# Nanobody design against a FimD/PapC C-terminal domain

The target is a FimD/PapC C-terminal domain-containing protein from Morganellaceae.

Target sequence: MKKGYKLLITLKTPDNKEIPLGAKATMGGDTEYLVSNFNTLYFIADKEKGDIRVTWKQDGNMQQCIIRYDITGTLPTNGIYITKLNCQREI

Starting nanobody, numbered sequentially along the chain: QVQLVESGGGLVQAGGSLRLSCAASGITDSIPNMGWYRQAPGKERELVAGIYLILGETYYADSVKGRFTISRDNAKNTVYLQMNSLKPEDTAVYYCAAVSLLGVVSDYWGQGTQVTVSS

Backbone model:
């Protein structure tokens, strides 16, 4: 069985604009997760900290932002780490 | 799973007010986010307002800030959208939506309620 850290992330953008439903989130592996309603991202990570890249198309152009998460020393709720994180467009 | 039932839509003159309600039933302990989208004829569905139930924060589209207020009644698993100073541009089908996490993330939608704002 594959172990992982179950993250439930509410994404904030610098301009407070909604990330389009179905934006893709990844940490560079083959597994992609989709952003749900209300900027909600469920992501299973193999590390307690890292960078998640979120991508989507807007007006035919690819857009991107980066989530930096660190759940080290935090407690999950029913096995899920629930947090709000900025998704930064510039790194 | 989760069922969402909207109420409160209707016809109103510009400048008027309406209050929409959305009652969630089923397995509601796993709903981190709830709120409202709307869709006008010929346009894409857009987020109007959201409430992040676990984090306790609210979000509003720029077009409705200062006019609409989202709130909740935790005892009834009900979310409300108070819509004031309504404009013809607010005419749309309003959908209650929720995100549920029960082993997997799932998006849920109500059937929609029509809001029509006449000049």
């Amino acid at each position: 069985m594959k172990k992982g850290y179950k993250l439930l992330i509410t994404l904030k953008t610098p301009d407070n604009k909604e990330i389009p439903l179905g934006a893709k989130a990844t940490m560079g592996g083959d597994t992609e997760y989709l952003v749900s309603n209300f900027n909600t991202l469920y992501f299973i990570a193999d590390k307690e900290k890292g960078d998640i890249r979120v991508t989507w198309k807007q007006d035919g152009n690819m857009q991107q932002c980066i989530i930096r998460y660190d759940i080290t020393g935090t407690l999950p709720t029913n096995g899920i780490y629930i947090t709000k994180l900025n998704c930064q467009r510039e790194i | 799973q989760v069922q969402l039932v909207e109420s409160g839509g209707g016809l109103v003159q510009a400048g008027g007010s309406l209050r929409l309600s959305c009652a969630a039933s089923g397995i509601t302990d796993s709903i981190p986010n709830m709120g409202w989208y709307r869709q006008a004829p010929g346009k894409e569905r857009e987020l109007v307002a959201g409430i992040y139930l676990i984090l306790g924060e609210t979000y509003y589209a720029d077009s409705v800030k200062g006019r609409f207020t989202i709130s909740r009644d935790n005892a009834k698993n009900t979310v409300y959208l108070q819509m004031n100073s309504l404009k013809p541009e607010d005419t749309a089908v309003y959908y209650c939506a929720a995100v549920s996490l029960l082993g997997v993330v799932s998006d849920y939608w109500g059937q929609g309620t029509q809001v029509t704002v006449s000049s």

The structures and binding effects described here, however plausible, are computed rather than measured.

## Trial 1: Y52N

The predicted change in binding for Y52N is essentially nil, so the starting design remains the current lead. In the binder's CDR2, Y52 lies against target T10 and F38, whereas the shorter asparagine only grazes T10. Binder Y59 picks up a contact with F38, which may make up for the missing ring.

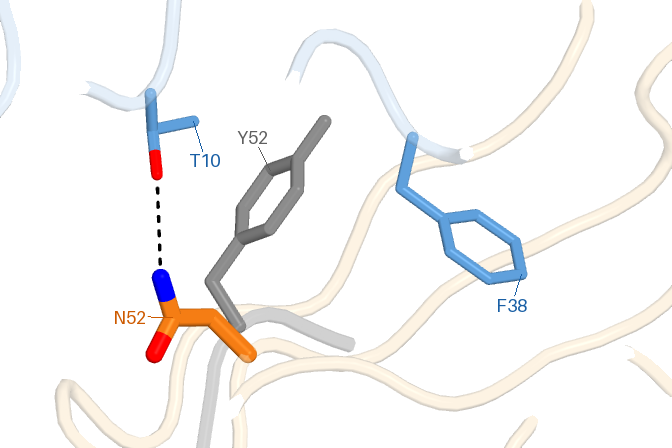
Y52N beside target T10 and F38, with the old side chain in gray, the new one in orange and target residues in blue. Throughout, dashed lines are the polar contacts of just the one model drawn; the discussion ignores those that don't recur across predictions.

## Trial 2: N33A

The N33A variant is predicted to gain affinity, and it becomes the current lead. In CDR1, N33 touches target F38 and hydrogen-bonds to target T40. Alanine keeps only the F38 contact. Elsewhere, binder Y37 loses a hydrogen bond to target E18, while binder Y59 and Y60 gain contacts with target N16. A small nonpolar group probably suits the space beside the F38 ring better than an amide does, even at the cost of a hydrogen bond.

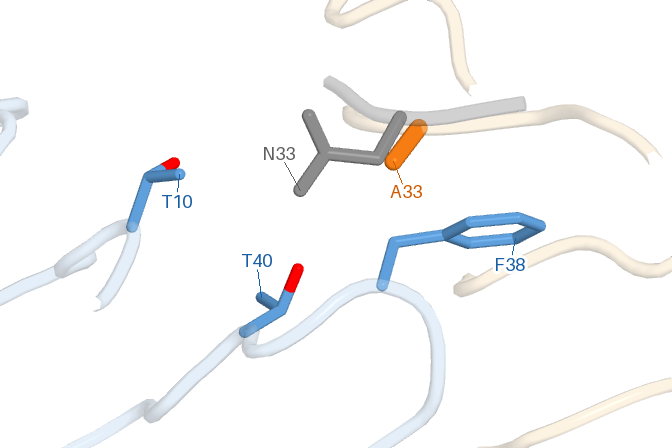
N33A with target T10, F38 and T40.

## Trial 3: E57F/A97L

The E57F/A97L variant is dropped, as it is expected to bind far worse. In the current lead, E57 in CDR2 forms a salt bridge with target K84, and A97 in CDR3 rests against target F38. The variant cannot be placed reliably on the target. Phenylalanine cannot pair with a lysine's charge, and leucine may crowd F38, but the two effects cannot be separated.

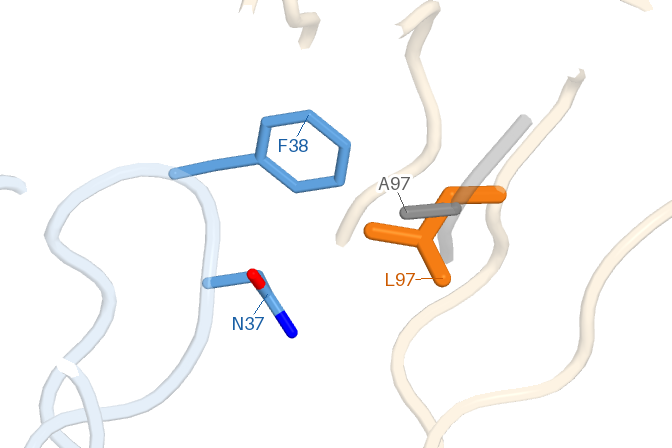
A97L with target N37 and F38.

## Trial 4: Y59N/D107L

With Y59N/D107L, the binder's modelled hold loosens greatly, and the edits are discarded. Y59 in CDR2 lies against target N16 and hydrogen-bonds to its backbone. D107 in CDR3 touches target S36 and N37, bonding to both the side chain and backbone of N37. No dependable bound structure emerges for the variant. Asparagine may be too short to replace the tyrosine, and leucine has no polar group to offer N37.

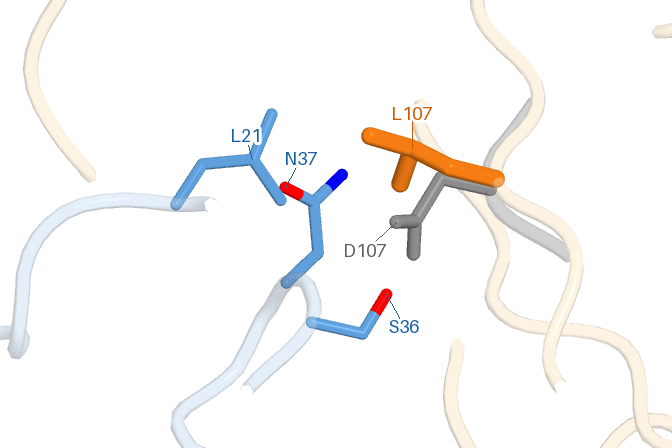
D107L with target L21, S36 and N37.

## Trial 5: L55V/V105Y

For L55V/V105Y, the predicted change in binding is a large decrease, and the current lead stands. In CDR2, L55 rests on target I82, which valine hardly reaches. In CDR3, V105 sits against target Y42, but tyrosine finds no lasting partner. The binder also loses the Y59 contacts with target N16 and a backbone hydrogen bond from L47 to target E18. Two weakened hydrophobic contacts could account for the result, in unknown shares.

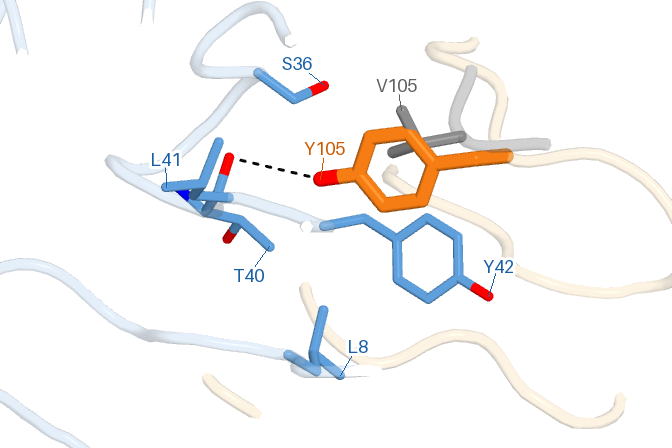
V105Y with target L8, S36, T40, L41 and Y42.

## Trial 6: L55I/Y59R

The L55I/Y59R variant should keep about the same computed affinity, and it is not adopted. I55 only brushes target T10 and I82. R59 preserves the hydrogen bond to the target N16 backbone, though not the tyrosine's packing. Binder L47 and Y60 lose backbone hydrogen bonds, while binder V99 gains contact with target F38 and binder D107 bonds to target S36. These changes seem to cancel, and a long hydrogen-bond donor appears acceptable at 59.

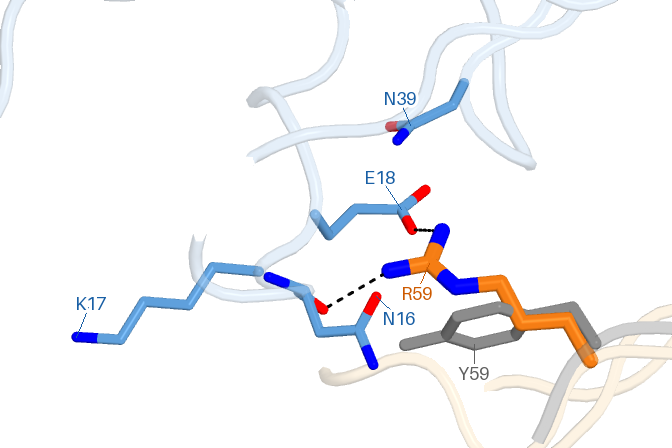
Y59R with target N16, K17, E18 and N39.

## Trial 7: Y59F/D107P

The Y59F/D107P variant is set aside, with weaker binding predicted. Lacking the hydroxyl, F59 leaves target N16 and touches target F38. P107 trades the contacts with target S36 and N37 for one with target L21. A new backbone bond from binder A98 to N37 comes with lost links from binder L47 to target E18 and from binder Y60 to N16. Both edits remove polar anchors, so either may be responsible.

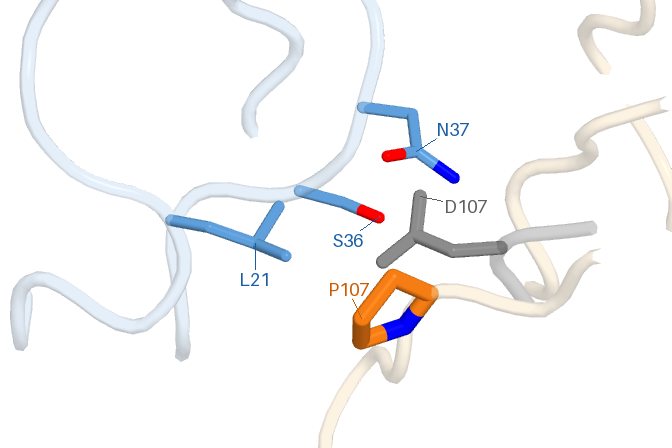
D107P with target L21, S36 and N37.

## Trial 8: A33P/D107E

Given A33P/D107E, the hold on the target is expected to loosen sharply, and neither edit is kept. The model finds no convincing arrangement to replace the one in which A33 meets target F38 and D107 meets target S36 and N37. Proline may distort CDR1. Glutamate retains the charge, but its extra carbon could push the carboxylate past its partners.

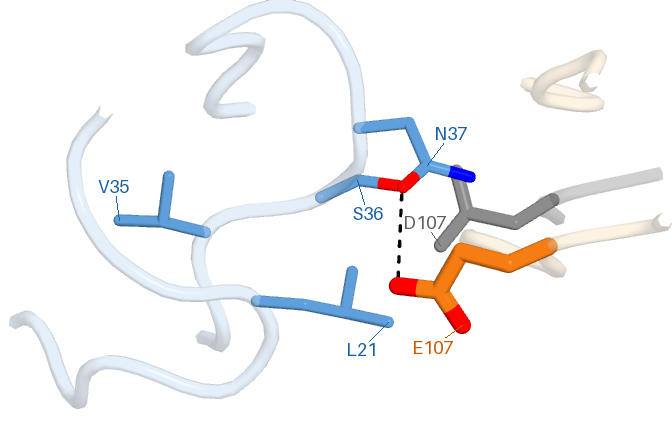
D107E with target L21, V35, S36 and N37.

## Trial 9: L53I/V105I

The computed change in binding for L53I/V105I is an increase, and this pair enters the current lead. Position 53 in CDR2 makes no persistent target contact with either side chain. I105 keeps valine's contact with target Y42 and also reaches target S36. Binder L55 now touches target T10, and binder D107 gains a hydrogen bond to S36. Better filling by isoleucine's extra carbon at 105 is a reasonable inference, although I53 could help by shaping its loop.

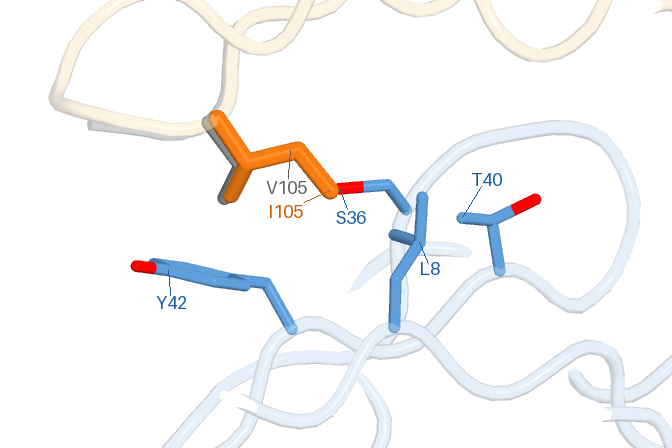
V105I with target L8, S36, T40 and Y42.

## Trial 10: Y52D/D107N

The Y52D/D107N variant is predicted to lose much of its affinity and is rejected. In the current lead, Y52 touches target T10 and F38 and bonds to the F38 backbone, while D52 merely skims T10. N107 stays against target S36 and N37 and keeps the bond to the N37 backbone, but loses those to the two side chains. Binder Y37 also switches a hydrogen bond from N37 to target E18. The cost may come from adding a charge near F38, removing one beside N37, or both.

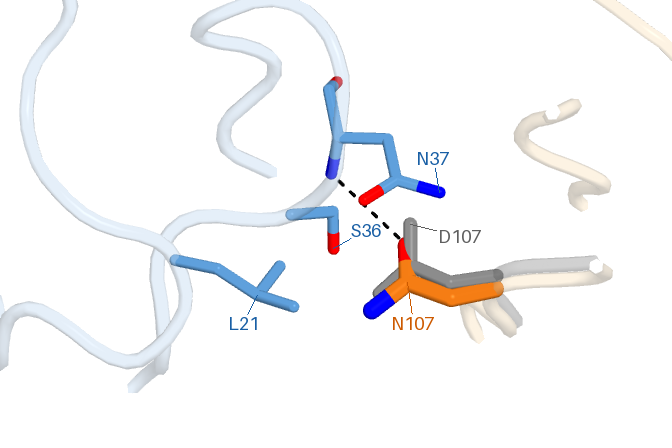
D107N with target L21, S36 and N37.

## Trial 11: A33M

The A33M variant is dropped, since its modelled binding is far worse. Methionine still touches target F38, but the surrounding contacts shift. Binder Y52 loses its bond to the F38 backbone, binder Y37 exchanges a bond to target N37 for one to target E18, and binder L47 loses its backbone bond to E18. Together with N33A, this suggests that position 33 needs a small side chain, and that being nonpolar is not enough.

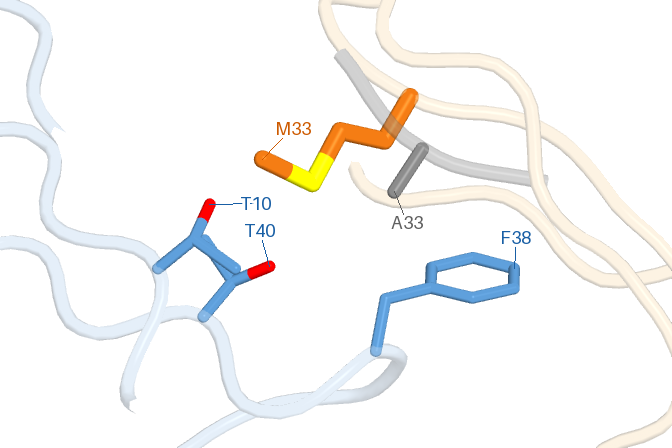
A33M with target T10, F38 and T40.

## Trial 12: P32V

With P32V in place, the predicted hold tightens, and the variant becomes the current lead. Both proline and valine at this CDR1 position rest against target L8. Binder L55 loses contact with target T10 and binder V99 with target T40, so the contacts do not explain the gain. Valine may fit L8 more snugly or free the loop's backbone.

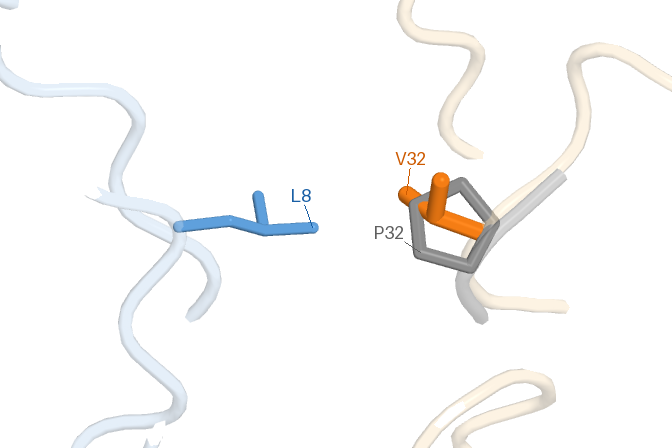
P32V with target L8.

## Trial 13: A97R/D107T

The expected change in binding for A97R/D107T is a steep decrease, so the current lead is unchanged. The variant has no well-defined position on the target. Arginine brings bulk and charge to the spot where alanine meets target F38. Threonine lacks the carboxylate that bonds to target S36 and N37. Either could disrupt this stretch of the interface.

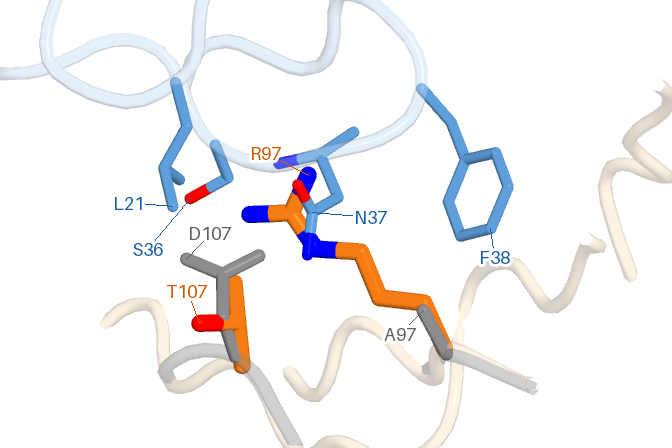
A97R/D107T laid onto the earlier design's pose, with target L21, S36, N37 and F38.

## Trial 14: L101Y

The L101Y variant is computed to lose affinity and is not carried forward. In CDR3, L101 nestles among target L8, Y42 and I80. Tyrosine still touches Y42 and I80 and adds a hydrogen bond to Y42, but it gives up L8. Binder Y37 also loses its bond to the target N37 side chain, and binder I105 leaves target S36. A branched aliphatic group seems to fit this hydrophobic patch better than a flat ring.

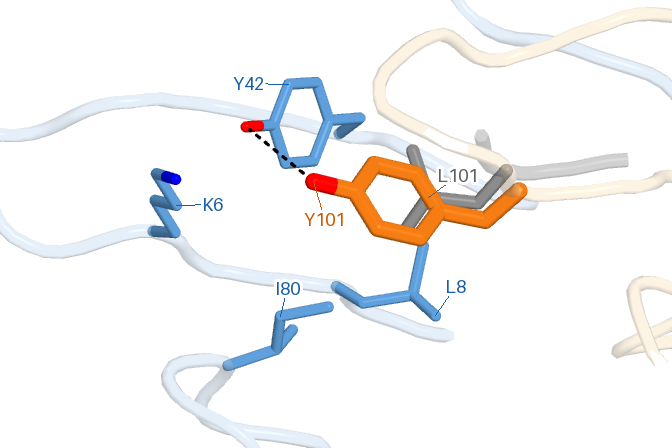
L101Y with target K6, L8, Y42 and I80.

## Trial 15: Y52N/I54P

The Y52N/I54P variant is a keeper, predicted to bind better, and it takes over as the current lead. N52 gives up the tyrosine's contacts with target F38 and hydrogen-bonds to target T10. P54, also in CDR2, preserves isoleucine's contact with target I82. Binder Y37 gains contacts with target E18, while binder L47 loses its backbone bond there. Proline may stiffen the loop so that N52 faces T10. Y52N alone was neutral, but in an earlier design, so the credit cannot go to I54P alone.

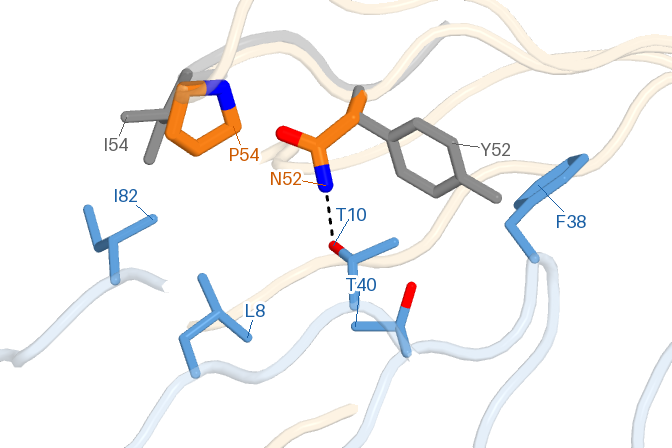
Y52N/I54P with target L8, T10, F38, T40 and I82.

## Trial 16: A97Q

Once A97Q is introduced, the modelled hold loosens greatly, and the edit is rejected. Glutamine keeps contact with target F38 and adds packing and a hydrogen bond with target N37. However, binder Y37 loses its bond to the F38 backbone, and binder Y59 loses its bond to the target N16 backbone. The longer side chain probably wedges the partners out of register. This single edit supports the crowding suspected with leucine and arginine at 97.

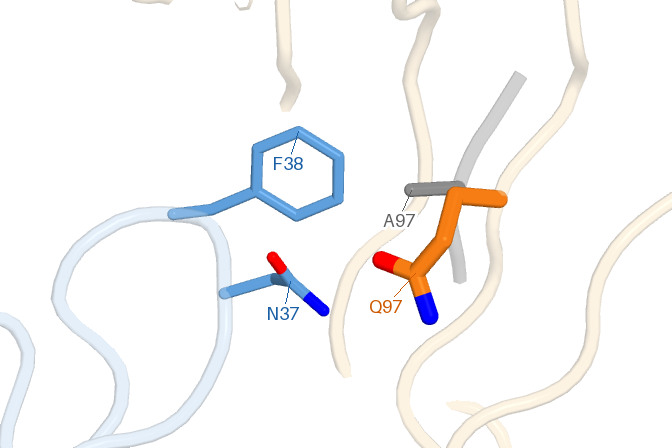
A97Q with target N37 and F38.

## Trial 17: E57Q/A97W

For E57Q/A97W, the predicted change in binding is a large decrease, and the current lead stays. No trustworthy complex is obtained. Glutamine lacks the charge for the salt bridge to target K84, and tryptophan is far bulkier than the alanine beside target F38. Crowding at 97 could be sufficient, so the value of the salt bridge remains uncertain.

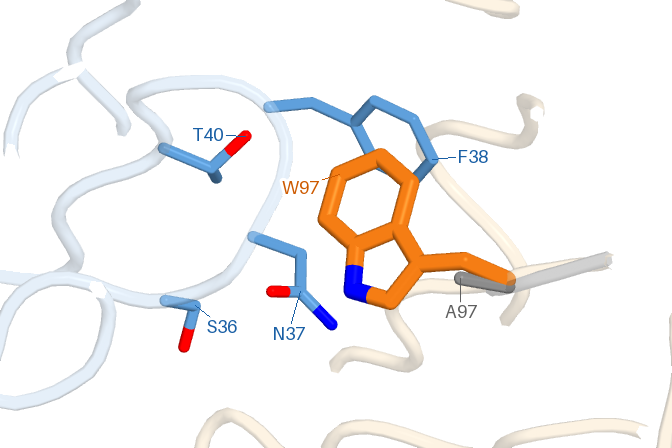
A97W laid onto the earlier design's pose, with target S36, N37, F38 and T40.

## Trial 18: M34I

The M34I variant is expected to have roughly the affinity of the current lead, which it does not replace. Both side chains at this CDR1 position make only marginal contact with target F38. Residue 34 usually points into a nanobody's core, which may be why a conservative swap matters little.

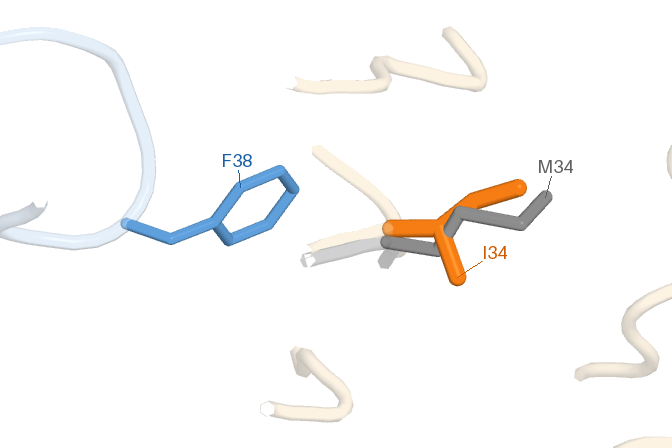
M34I with target F38.

## Trial 19: G35S

The G35S variant is dropped, with binding predicted to be worse. At the end of CDR1, G35 scarcely meets target F38, whereas serine presses against it. Binder Y37 and A97 both lose their packing with that ring, and Y37 loses its bond to the target N37 side chain. Even this small addition seems to take up room that F38 needs.

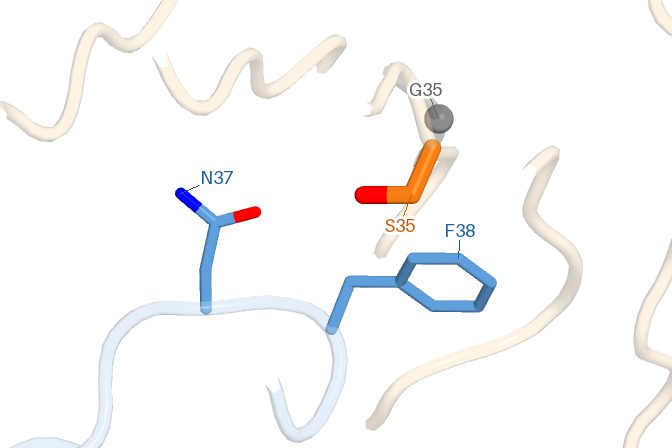
G35S with target N37 and F38.

## The resulting design

The best design overall comes from trial 15 and carries P32V, N33A, Y52N, L53I, I54P and V105I. It is predicted to bind far better than the starting nanobody, with a confidently modelled interface.

Final sequence: QVQLVESGGGLVQAGGSLRLSCAASGITDSIVAMGWYRQAPGKERELVAGINIPLGETYYADSVKGRFTISRDNAKNTVYLQMNSLKPEDTAVYYCAAVSLLGVISDYWGQGTQVTVSS

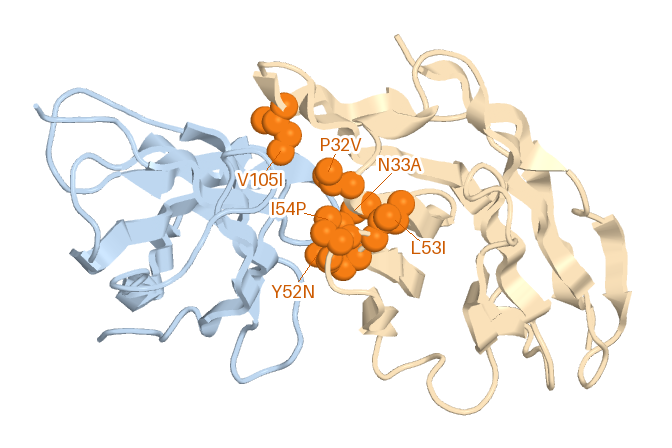
The final complex, with the target in pale blue, the binder in pale orange and side chains that differ from the start as orange spheres.

## What the predictions favor

Above all, the predictions favor leaving room for target F38. Binder A33, G35 and A97 provide that room, while Y37, L47 and V99 surround the ring. Every larger residue tried at the three small positions belongs to a poorer variant, even when it adds a contact.

Next door, target S36 and N37 call for polar partners. Binder D107 bonds to both, and Y37 bonds to N37, with W109 alongside. Every variant replacing D107 fares worse, although each also carries a second edit.

The hydrophobic patch of target L8, Y42 and I80 favors branched aliphatic side chains: V32, L101 and I105 in the binder. Tyrosine is disfavored at 101 and possibly at 105.

In CDR2, the favored combination is N52 bonding to target T10, with P54 and L55 against target I82. Position 59 appears to suit a long donor, tyrosine or arginine, that reaches the target N16 backbone. Binder E57 pairs with target K84, though its contribution is never isolated.

The main things to avoid are bulk around F38, loss of the aspartate at 107, and edits that gain one hydrogen bond while displacing established contacts.